Q: The target is acyloxyacyl hydrolase from Albidovulum sp.

Target sequence: MPSRLAPLALLVCLASPAAARDIVLSLGYGEFSAEGDREVRMLGIEAHTDRRGNFLGARWGLGVAGAFDDAGAVWIGLGPAAEWDLGRGWFVEASVMPGYYNGGSGGIDLGSELEIRSLLGVGRQIGAHSALSLALSHKSNANIGDINPGMNSLSLRLHWRF

Starting minibinder: MSELLSFFAAYLSSFDFSPRMRKQGRSVLELLDRIDPGEDDREFFEALRELLREIANGDSSDRVIEAARELFEVIERDLRR

Co-folded model of the target and the binder:
Amino acid sequence: MPSRLAPLALLVCLASPAAARDIVLSLGYGEFSAEGDREVRMLGIEAHTDRRGNFLGARWGLGVAGAFDDAGAVWIGLGPAAEWDLGRGWFVEASVMPGYYNGGSGGIDLGSELEIRSLLGVGRQIGAHSALSLALSHKSNANIGDINPGMNSLSLRLHWRF
Amino acid sequence: MSELLSFFAAYLSSFDFSPRMRKQGRSVLELLDRIDPGEDDREFFEALRELLREIANGDSSDRVIEAARELFEVIERDLRR
Repeated sequence: MPSRLAPLALLVCLASPAAARDIVLSLGYGEFSAEGDREVRMLGIEAHTDRRGNFLGARWGLGVAGAFDDAGAVWIGLGPAAEWDLGRGWFVEASVMPGYYNGGSGGIDLGSELEIRSLLGVGRQIGAHSALSLALSHKSNANIGDINPGMNSLSLRLHWRF
Repeated sequence: MSELLSFFAAYLSSFDFSPRMRKQGRSVLELLDRIDPGEDDREFFEALRELLREIANGDSSDRVIEAARELFEVIERDLRR
């Protein structure tokens, strides 16, 4: 039950007019390599600040993201998020977000609450306020290295640009 | 652009495209197929489908990287218009 409310609470926080420059809804599949044959459907929401920084040709700022899956796990992270504007609505996006993972009673035990998400995607503006990207991401925990439990995710991301 | 493609290729190479990544690719391809693109976006969607198809095949990272390279060629052609 709590996992259904977390995306809504995150959405309310992200709708704050002082904070968000864009919101991202993501739909995708995750795969738990340590479990061998366990995969999950994932729903996520992110919000990003104005990208005031410059780095290697990208504009970057901070993002906050939440995700939950149909095994009942929740992840919440915060970290840098960047976009390369390639022109004519094309972009590449990347982010690295340390975060908190909780598998609850039904989700997969990743061996640590600390999970860092790396994400890389490519997309295009498809409407006046919207963009679509395809992204590949990986969650890793820094401290339980004897097993490489990793979680790979592949997602479609809908961006709403305010 | 060549630096971005190199970065993309390196990230893709870090993934072990397993039989389970095949299901992920097929499932996301099915989601994408439910969207009817506008005419200006048709080439973008086709490039995405090709990339997802290579992930769904699960043959090798090299084939996925080549599909990503093709997507960047689509971008470069569009930028020249």

All structures and binding effects here are model predictions, not experimental findings.

The first step is Q24I. The binder's Q24, in helix 2, lies against target Y29, E31 and L154. Is this mutation predicted to improve binding?

A: Yes, and the variant becomes the incumbent. I24 keeps those contacts and adds target G30 and E39, while binder K23 gains a salt bridge to target E39. A hydrophobic side chain probably suits the Y29 and L154 surface better than an amide.

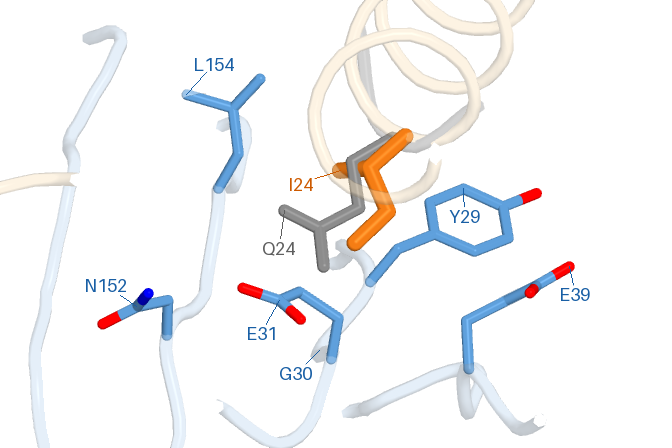
Q24I beside target Y29, E31, E39 and L154, with the old side chain gray, the new one orange and target residues blue. Only one of the repeated predictions is pictured each time, with dashes for its possible hydrogen bonds; the discussion ignores those that don't recur across predictions.

Q: L4A shortens a helix 1 leucine that touches target W84 and V92. Does modelled binding retain the incumbent's level, exceed it or fall short?

A: It falls far short. Alanine still reaches both residues, but presumably covers much less of their hydrophobic surface. Nearby, binder F7 loses contact with target L120.

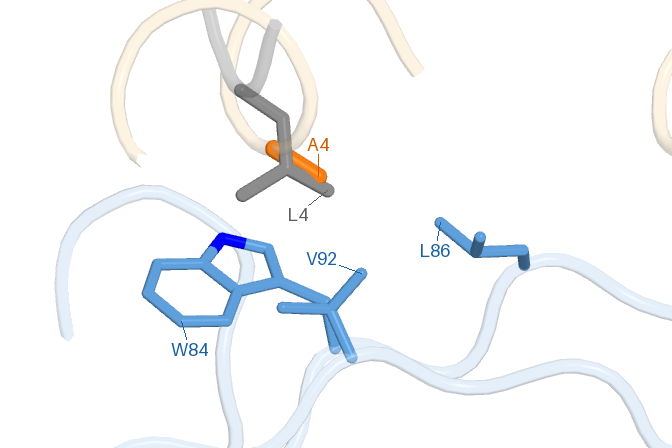
L4A with target W84, L86 and V92.

Q: In F17Y/F44D/R81I, loop residues F17 and R81 graze target L136 and R88, respectively. F44, in helix 3, nestles against target W90, G123, R124, I126 and L132. Is predicted binding preserved?

A: No, it is greatly reduced, and no reliable bound arrangement emerges. A charge in the largely hydrophobic pocket around position 44 is a plausible cause, though the three mutations cannot be separated.

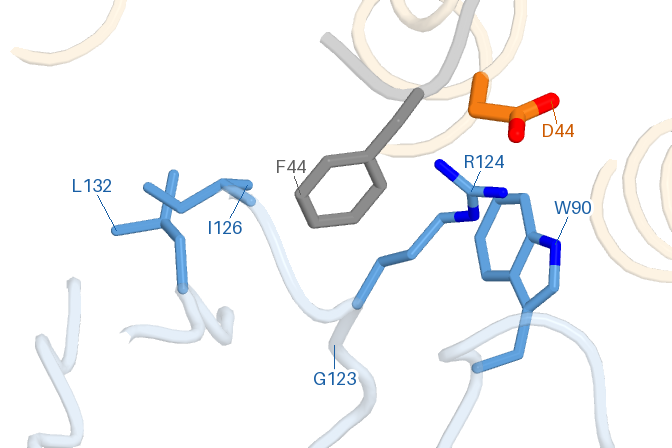
F44D, overlaid on the earlier pose, with target W90, R124, I126 and L132.

Q: I55V trims a helix 3 residue resting on target L154. Is computed binding worse or better?

A: Much worse, with no dependable placement on the target. That is a lot for one methylene group. The isoleucine may also support the binder's fold, but its contact alone does not explain the drop.

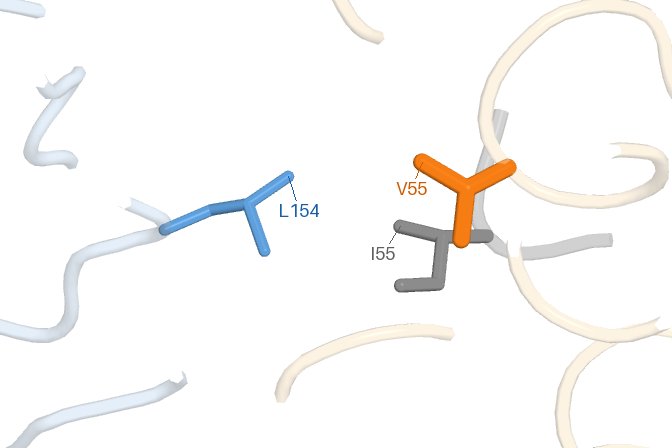
I55V with target L154.

Q: F44Y adds a hydroxyl to the ring lying among target W90, I126 and L132. Is that expected to compromise recognition?

A: Yes, it is compromised. Tyrosine keeps the ring's contacts and hydrogen bonds to the target backbone at R124 and L132. Those bonds may not repay the cost of taking the hydroxyl out of water and fitting it in.

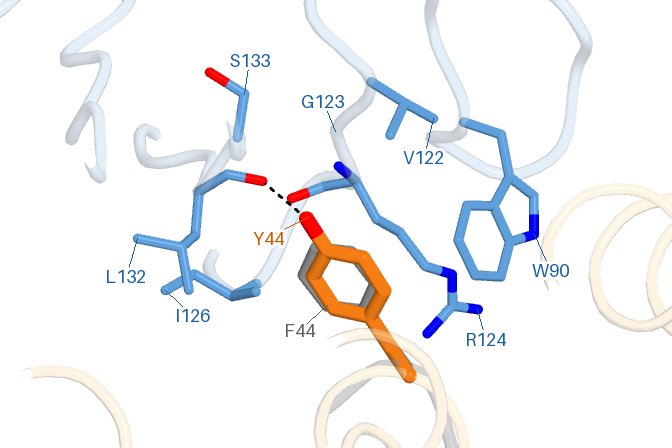
F44Y with target W90, R124, I126 and L132.

Q: Consider S6A/F8A/I75M. In helix 1, S6 has no consistent target contact, while F8 meets target V92, L120 and G121. I75, in helix 4, touches target L86 and W90. Would this be a stronger or weaker candidate?

A: Far weaker, it seems, as the prediction settles on no convincing complex. Removing the F8 ring could leave a hydrophobic gap, and methionine is more flexible than isoleucine, but neither change is isolated.

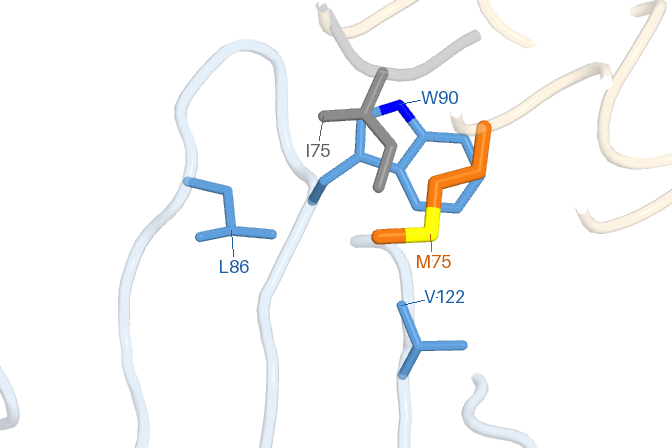
I75M with target L86, W90 and V122.

Q: F17M replaces the loop phenylalanine that only brushes target L136. Does predicted binding improve?

A: No, it gets much worse. Methionine makes no lasting target contact, and neighboring binder F15 loses target H138. The ring may help shape this loop, so F17Y could also have contributed to the earlier three-mutation loss.

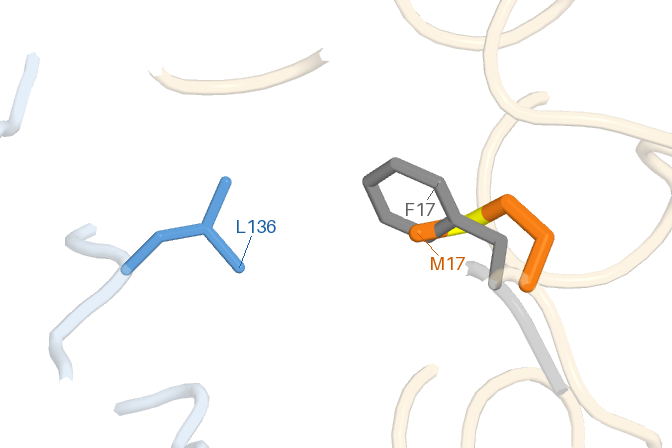
F17M with target L136.

Q: In I24V/D41F/I55M, I24 contacts target Y29, G30, E31, E39 and L154. In helix 3, D41 touches target I126 and I55 touches target L154. Does expected binding match, exceed or fall short of the incumbent's?

A: It falls well short, leaving the bound position uncertain. Two mutations alter the packing around target L154, which may matter given the I55V result, although D41F could share the blame.

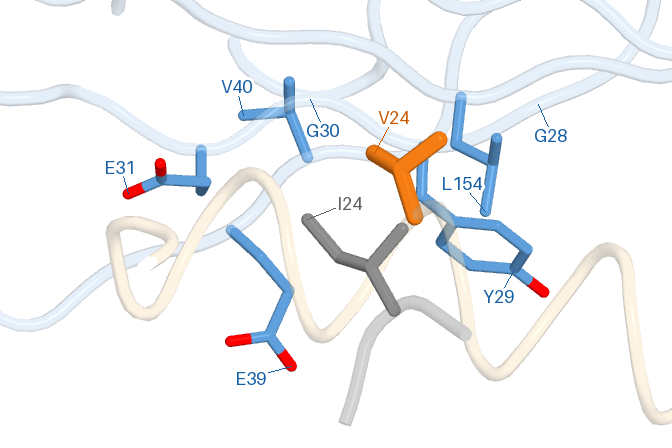
I24V, overlaid on the earlier pose, with target Y29, E31, E39 and L154.

Q: K23H/L32W/F44W changes the helix 2 lysine paired with target E39, the helix 2 leucine on target L156, and the phenylalanine beside target W90 and L132. Is modelled binding preserved?

A: Yes, essentially, though the incumbent stays. H23 loses the salt bridge, W32 reaches target L132 as well as L156, and W44 keeps most of the old contacts. Large aromatics appear to fit here, but gains and losses could be cancelling.

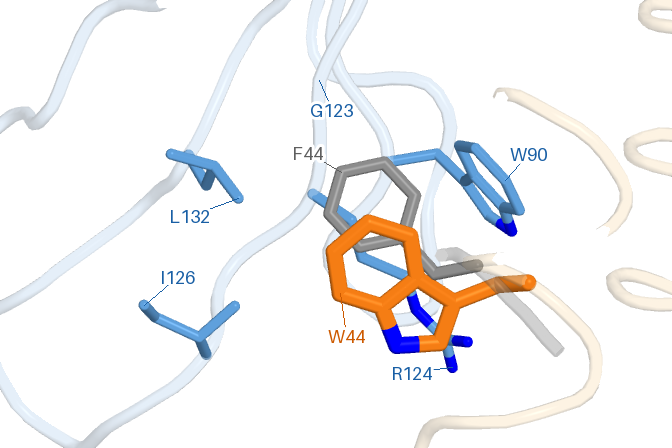
F44W with target W90, R124, I126 and L132.

Q: Next is L12T/D41S/F44H. L12, in helix 1, lightly touches target L136, D41 meets target I126, and F44 sits between target W90 and L132. Is predicted binding worse or better?

A: Far worse, without a trustworthy docked structure. Histidine may be too polar for position 44, consistent with the tyrosine and aspartate variants, but its share of the loss is unknown.

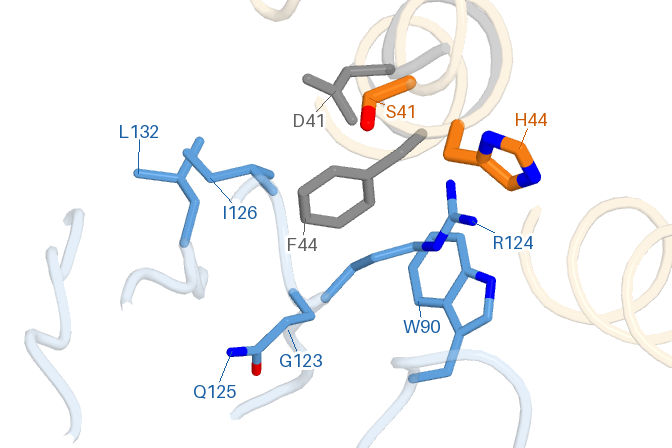
F44H and D41S with target W90, R124, I126 and L132.

Q: In F7S/Y11D/R81I, helix 1 residue F7 rests on target L120. Y11, a turn along, contacts target L120 and L136 and hydrogen bonds to the side chain and backbone of target S118. R81 skims target R88. Is recognition compromised in the prediction?

A: Yes, severely, and the binder finds no well-defined position. Two rings give way to small polar groups facing leucines, which probably strips away packing along with the hydrogen bonds. Their individual effects remain unresolved.

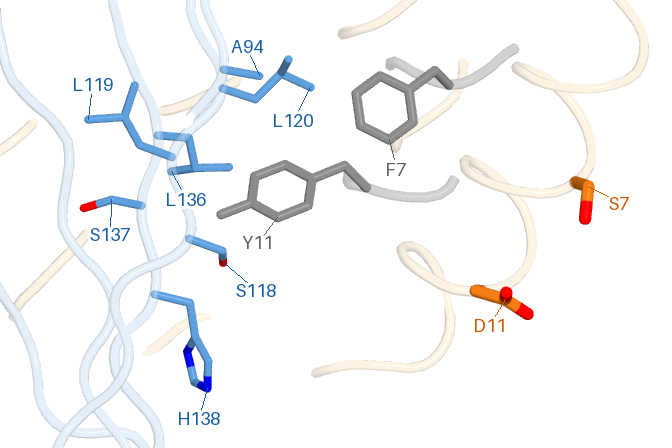
Y11D and F7S, overlaid on the earlier pose, with target S118, L120 and L136.

Q: L71I reshapes a helix 4 residue touching target W90 and V122. Would it make a stronger or weaker candidate?

A: Weaker, the model suggests. Isoleucine keeps V122 but misses W90, and binder F44 loses target I126. Branching closer to the backbone may disturb the local fit despite the unchanged size.

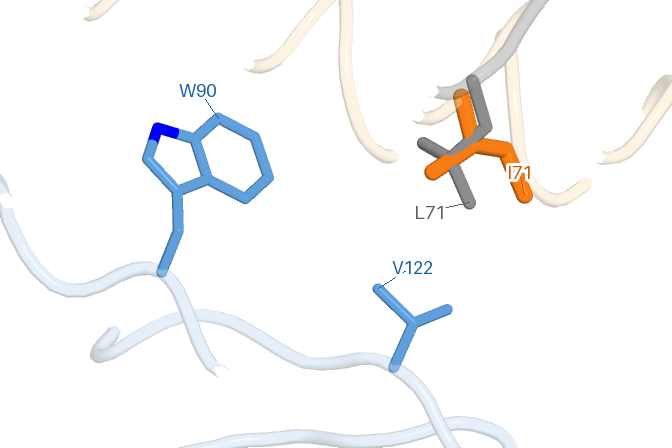
L71I with target W90 and V122.

Q: In S18N/R20G/G58S, loop residue S18 grazes target E31, and loop residue G58 has no steady target partner. R20, in helix 2, contacts target E31, D37 and R38, hydrogen bonds to the target's G36 backbone and forms a salt bridge with its E39. Is binding predicted to improve?

A: Yes, and this becomes the incumbent. N18 brushes target E31 and S33, G20 only skims target E31 and E39, and S58 stays clear. Binder I24 gains target S153 but loses G30, and binder L52 gains target L154. Helix 2 may settle better without the arginine, but the contacts offer no clear explanation and no single mutation can be credited.

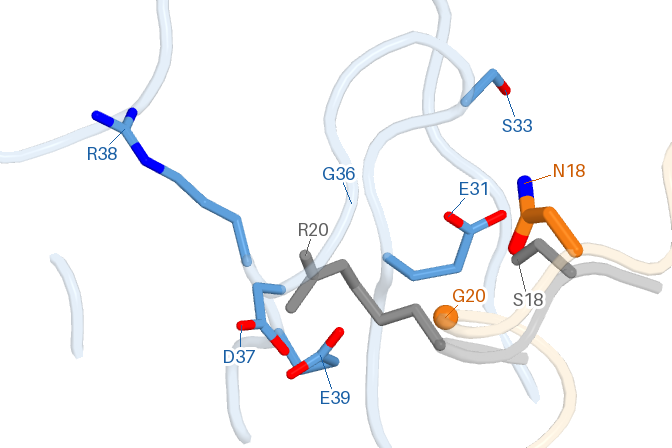
R20G and S18N with target E31, S33, D37 and E39.

Q: L79A shortens a helix 4 leucine lying along target L86, G87 and R88. Does computed binding hold level with the new incumbent, exceed it or fall short?

A: It falls far short. Alanine makes only glancing contact with L86 and R88, and binder D78 loses its salt bridge to target R124. The leucine probably anchors this end of the helix.

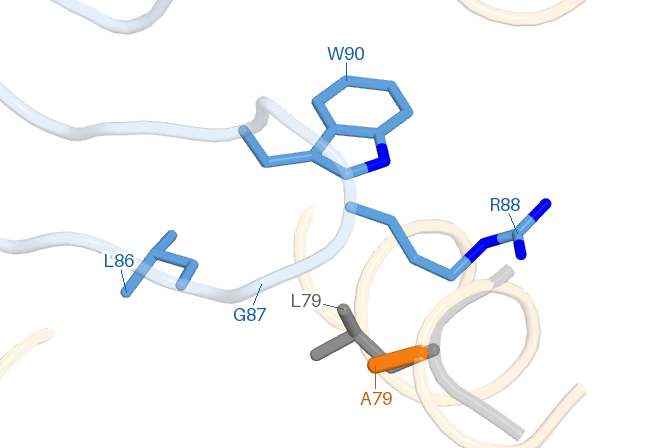
L79A with target L86, G87, R88 and W90.

Q: L32D puts an aspartate where the helix 2 leucine meets target L156. Is predicted binding preserved?

A: No, it is reduced. D32 hardly reaches L156. A short, charged group likely suits that nonpolar surface poorly, whereas tryptophan was tolerated in combination.

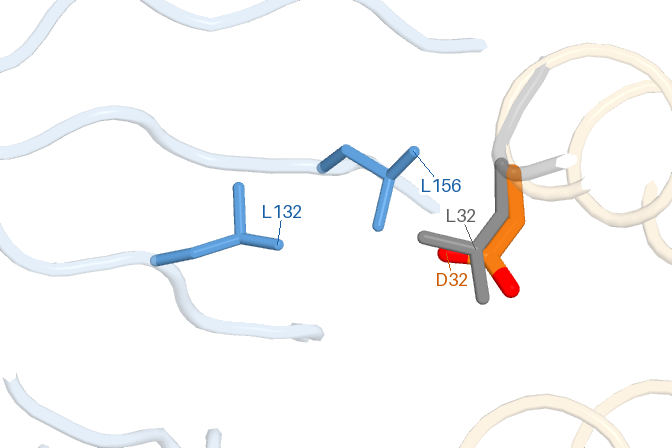
L32D with target L132 and L156.

Q: F72I replaces a helix 4 ring touching target V92. Is modelled binding worse or better?

A: Neither; it is about unchanged, and the incumbent stays. I72 has no persistent target contact, while binder L4 shifts from target W84 to L86. The ring's contact seems dispensable.

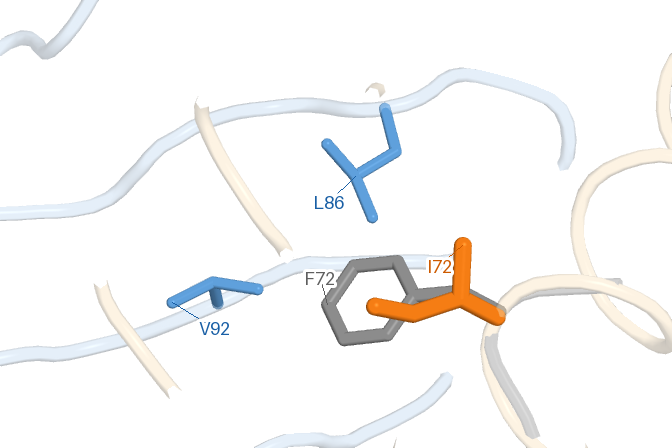
F72I with target L86 and V92.

Q: Which design comes out best, and what does this target want from a binder?

A: The best is S18N/R20G/Q24I/G58S, predicted to bind far better than the starting design.

Its sequence: MSELLSFFAAYLSSFDFNPGMRKIGRSVLELLDRIDPGEDDREFFEALRELLREIANSDSSDRVIEAARELFEVIERDLRR

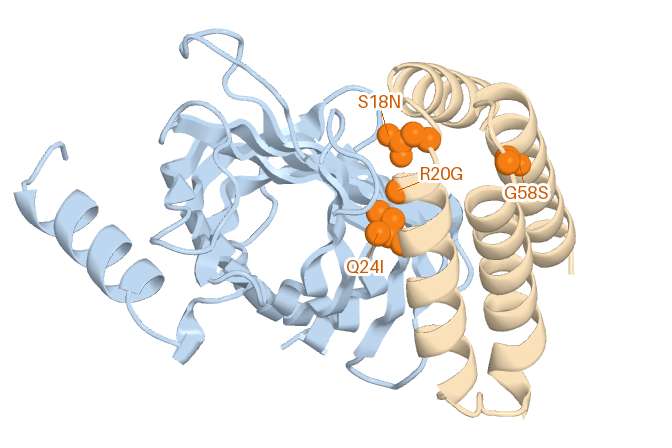
The final complex, with the target pale blue, the binder pale orange and side chains that differ from the start as orange spheres.

The predictions favor broad, closely fitted hydrophobic coverage of the target's strands. On the binder, that means isoleucine at 24 and 55 around target L154, leucine at 4 against target W84 and V92, and leucines at 71 and 79 near target V122 and L86. Position 32 appears to need a sizable hydrophobic group, and 44 a largely nonpolar aromatic. Phenylalanine is favored at 17 despite its slight contact, while 72 accepts isoleucine.

Binder F7, F8 and Y11 also look worth keeping around target L120, though they were changed only in combinations. Polar links from binder Y11, K23 and D78 remain in the best design, but the salt bridge from binder R20 is expendable, at least alongside S18N and G58S.

The predictions argue against shrinking the hydrophobic anchors, placing charges against nonpolar patches, and assuming that a similar side chain or an extra hydrogen bond will help.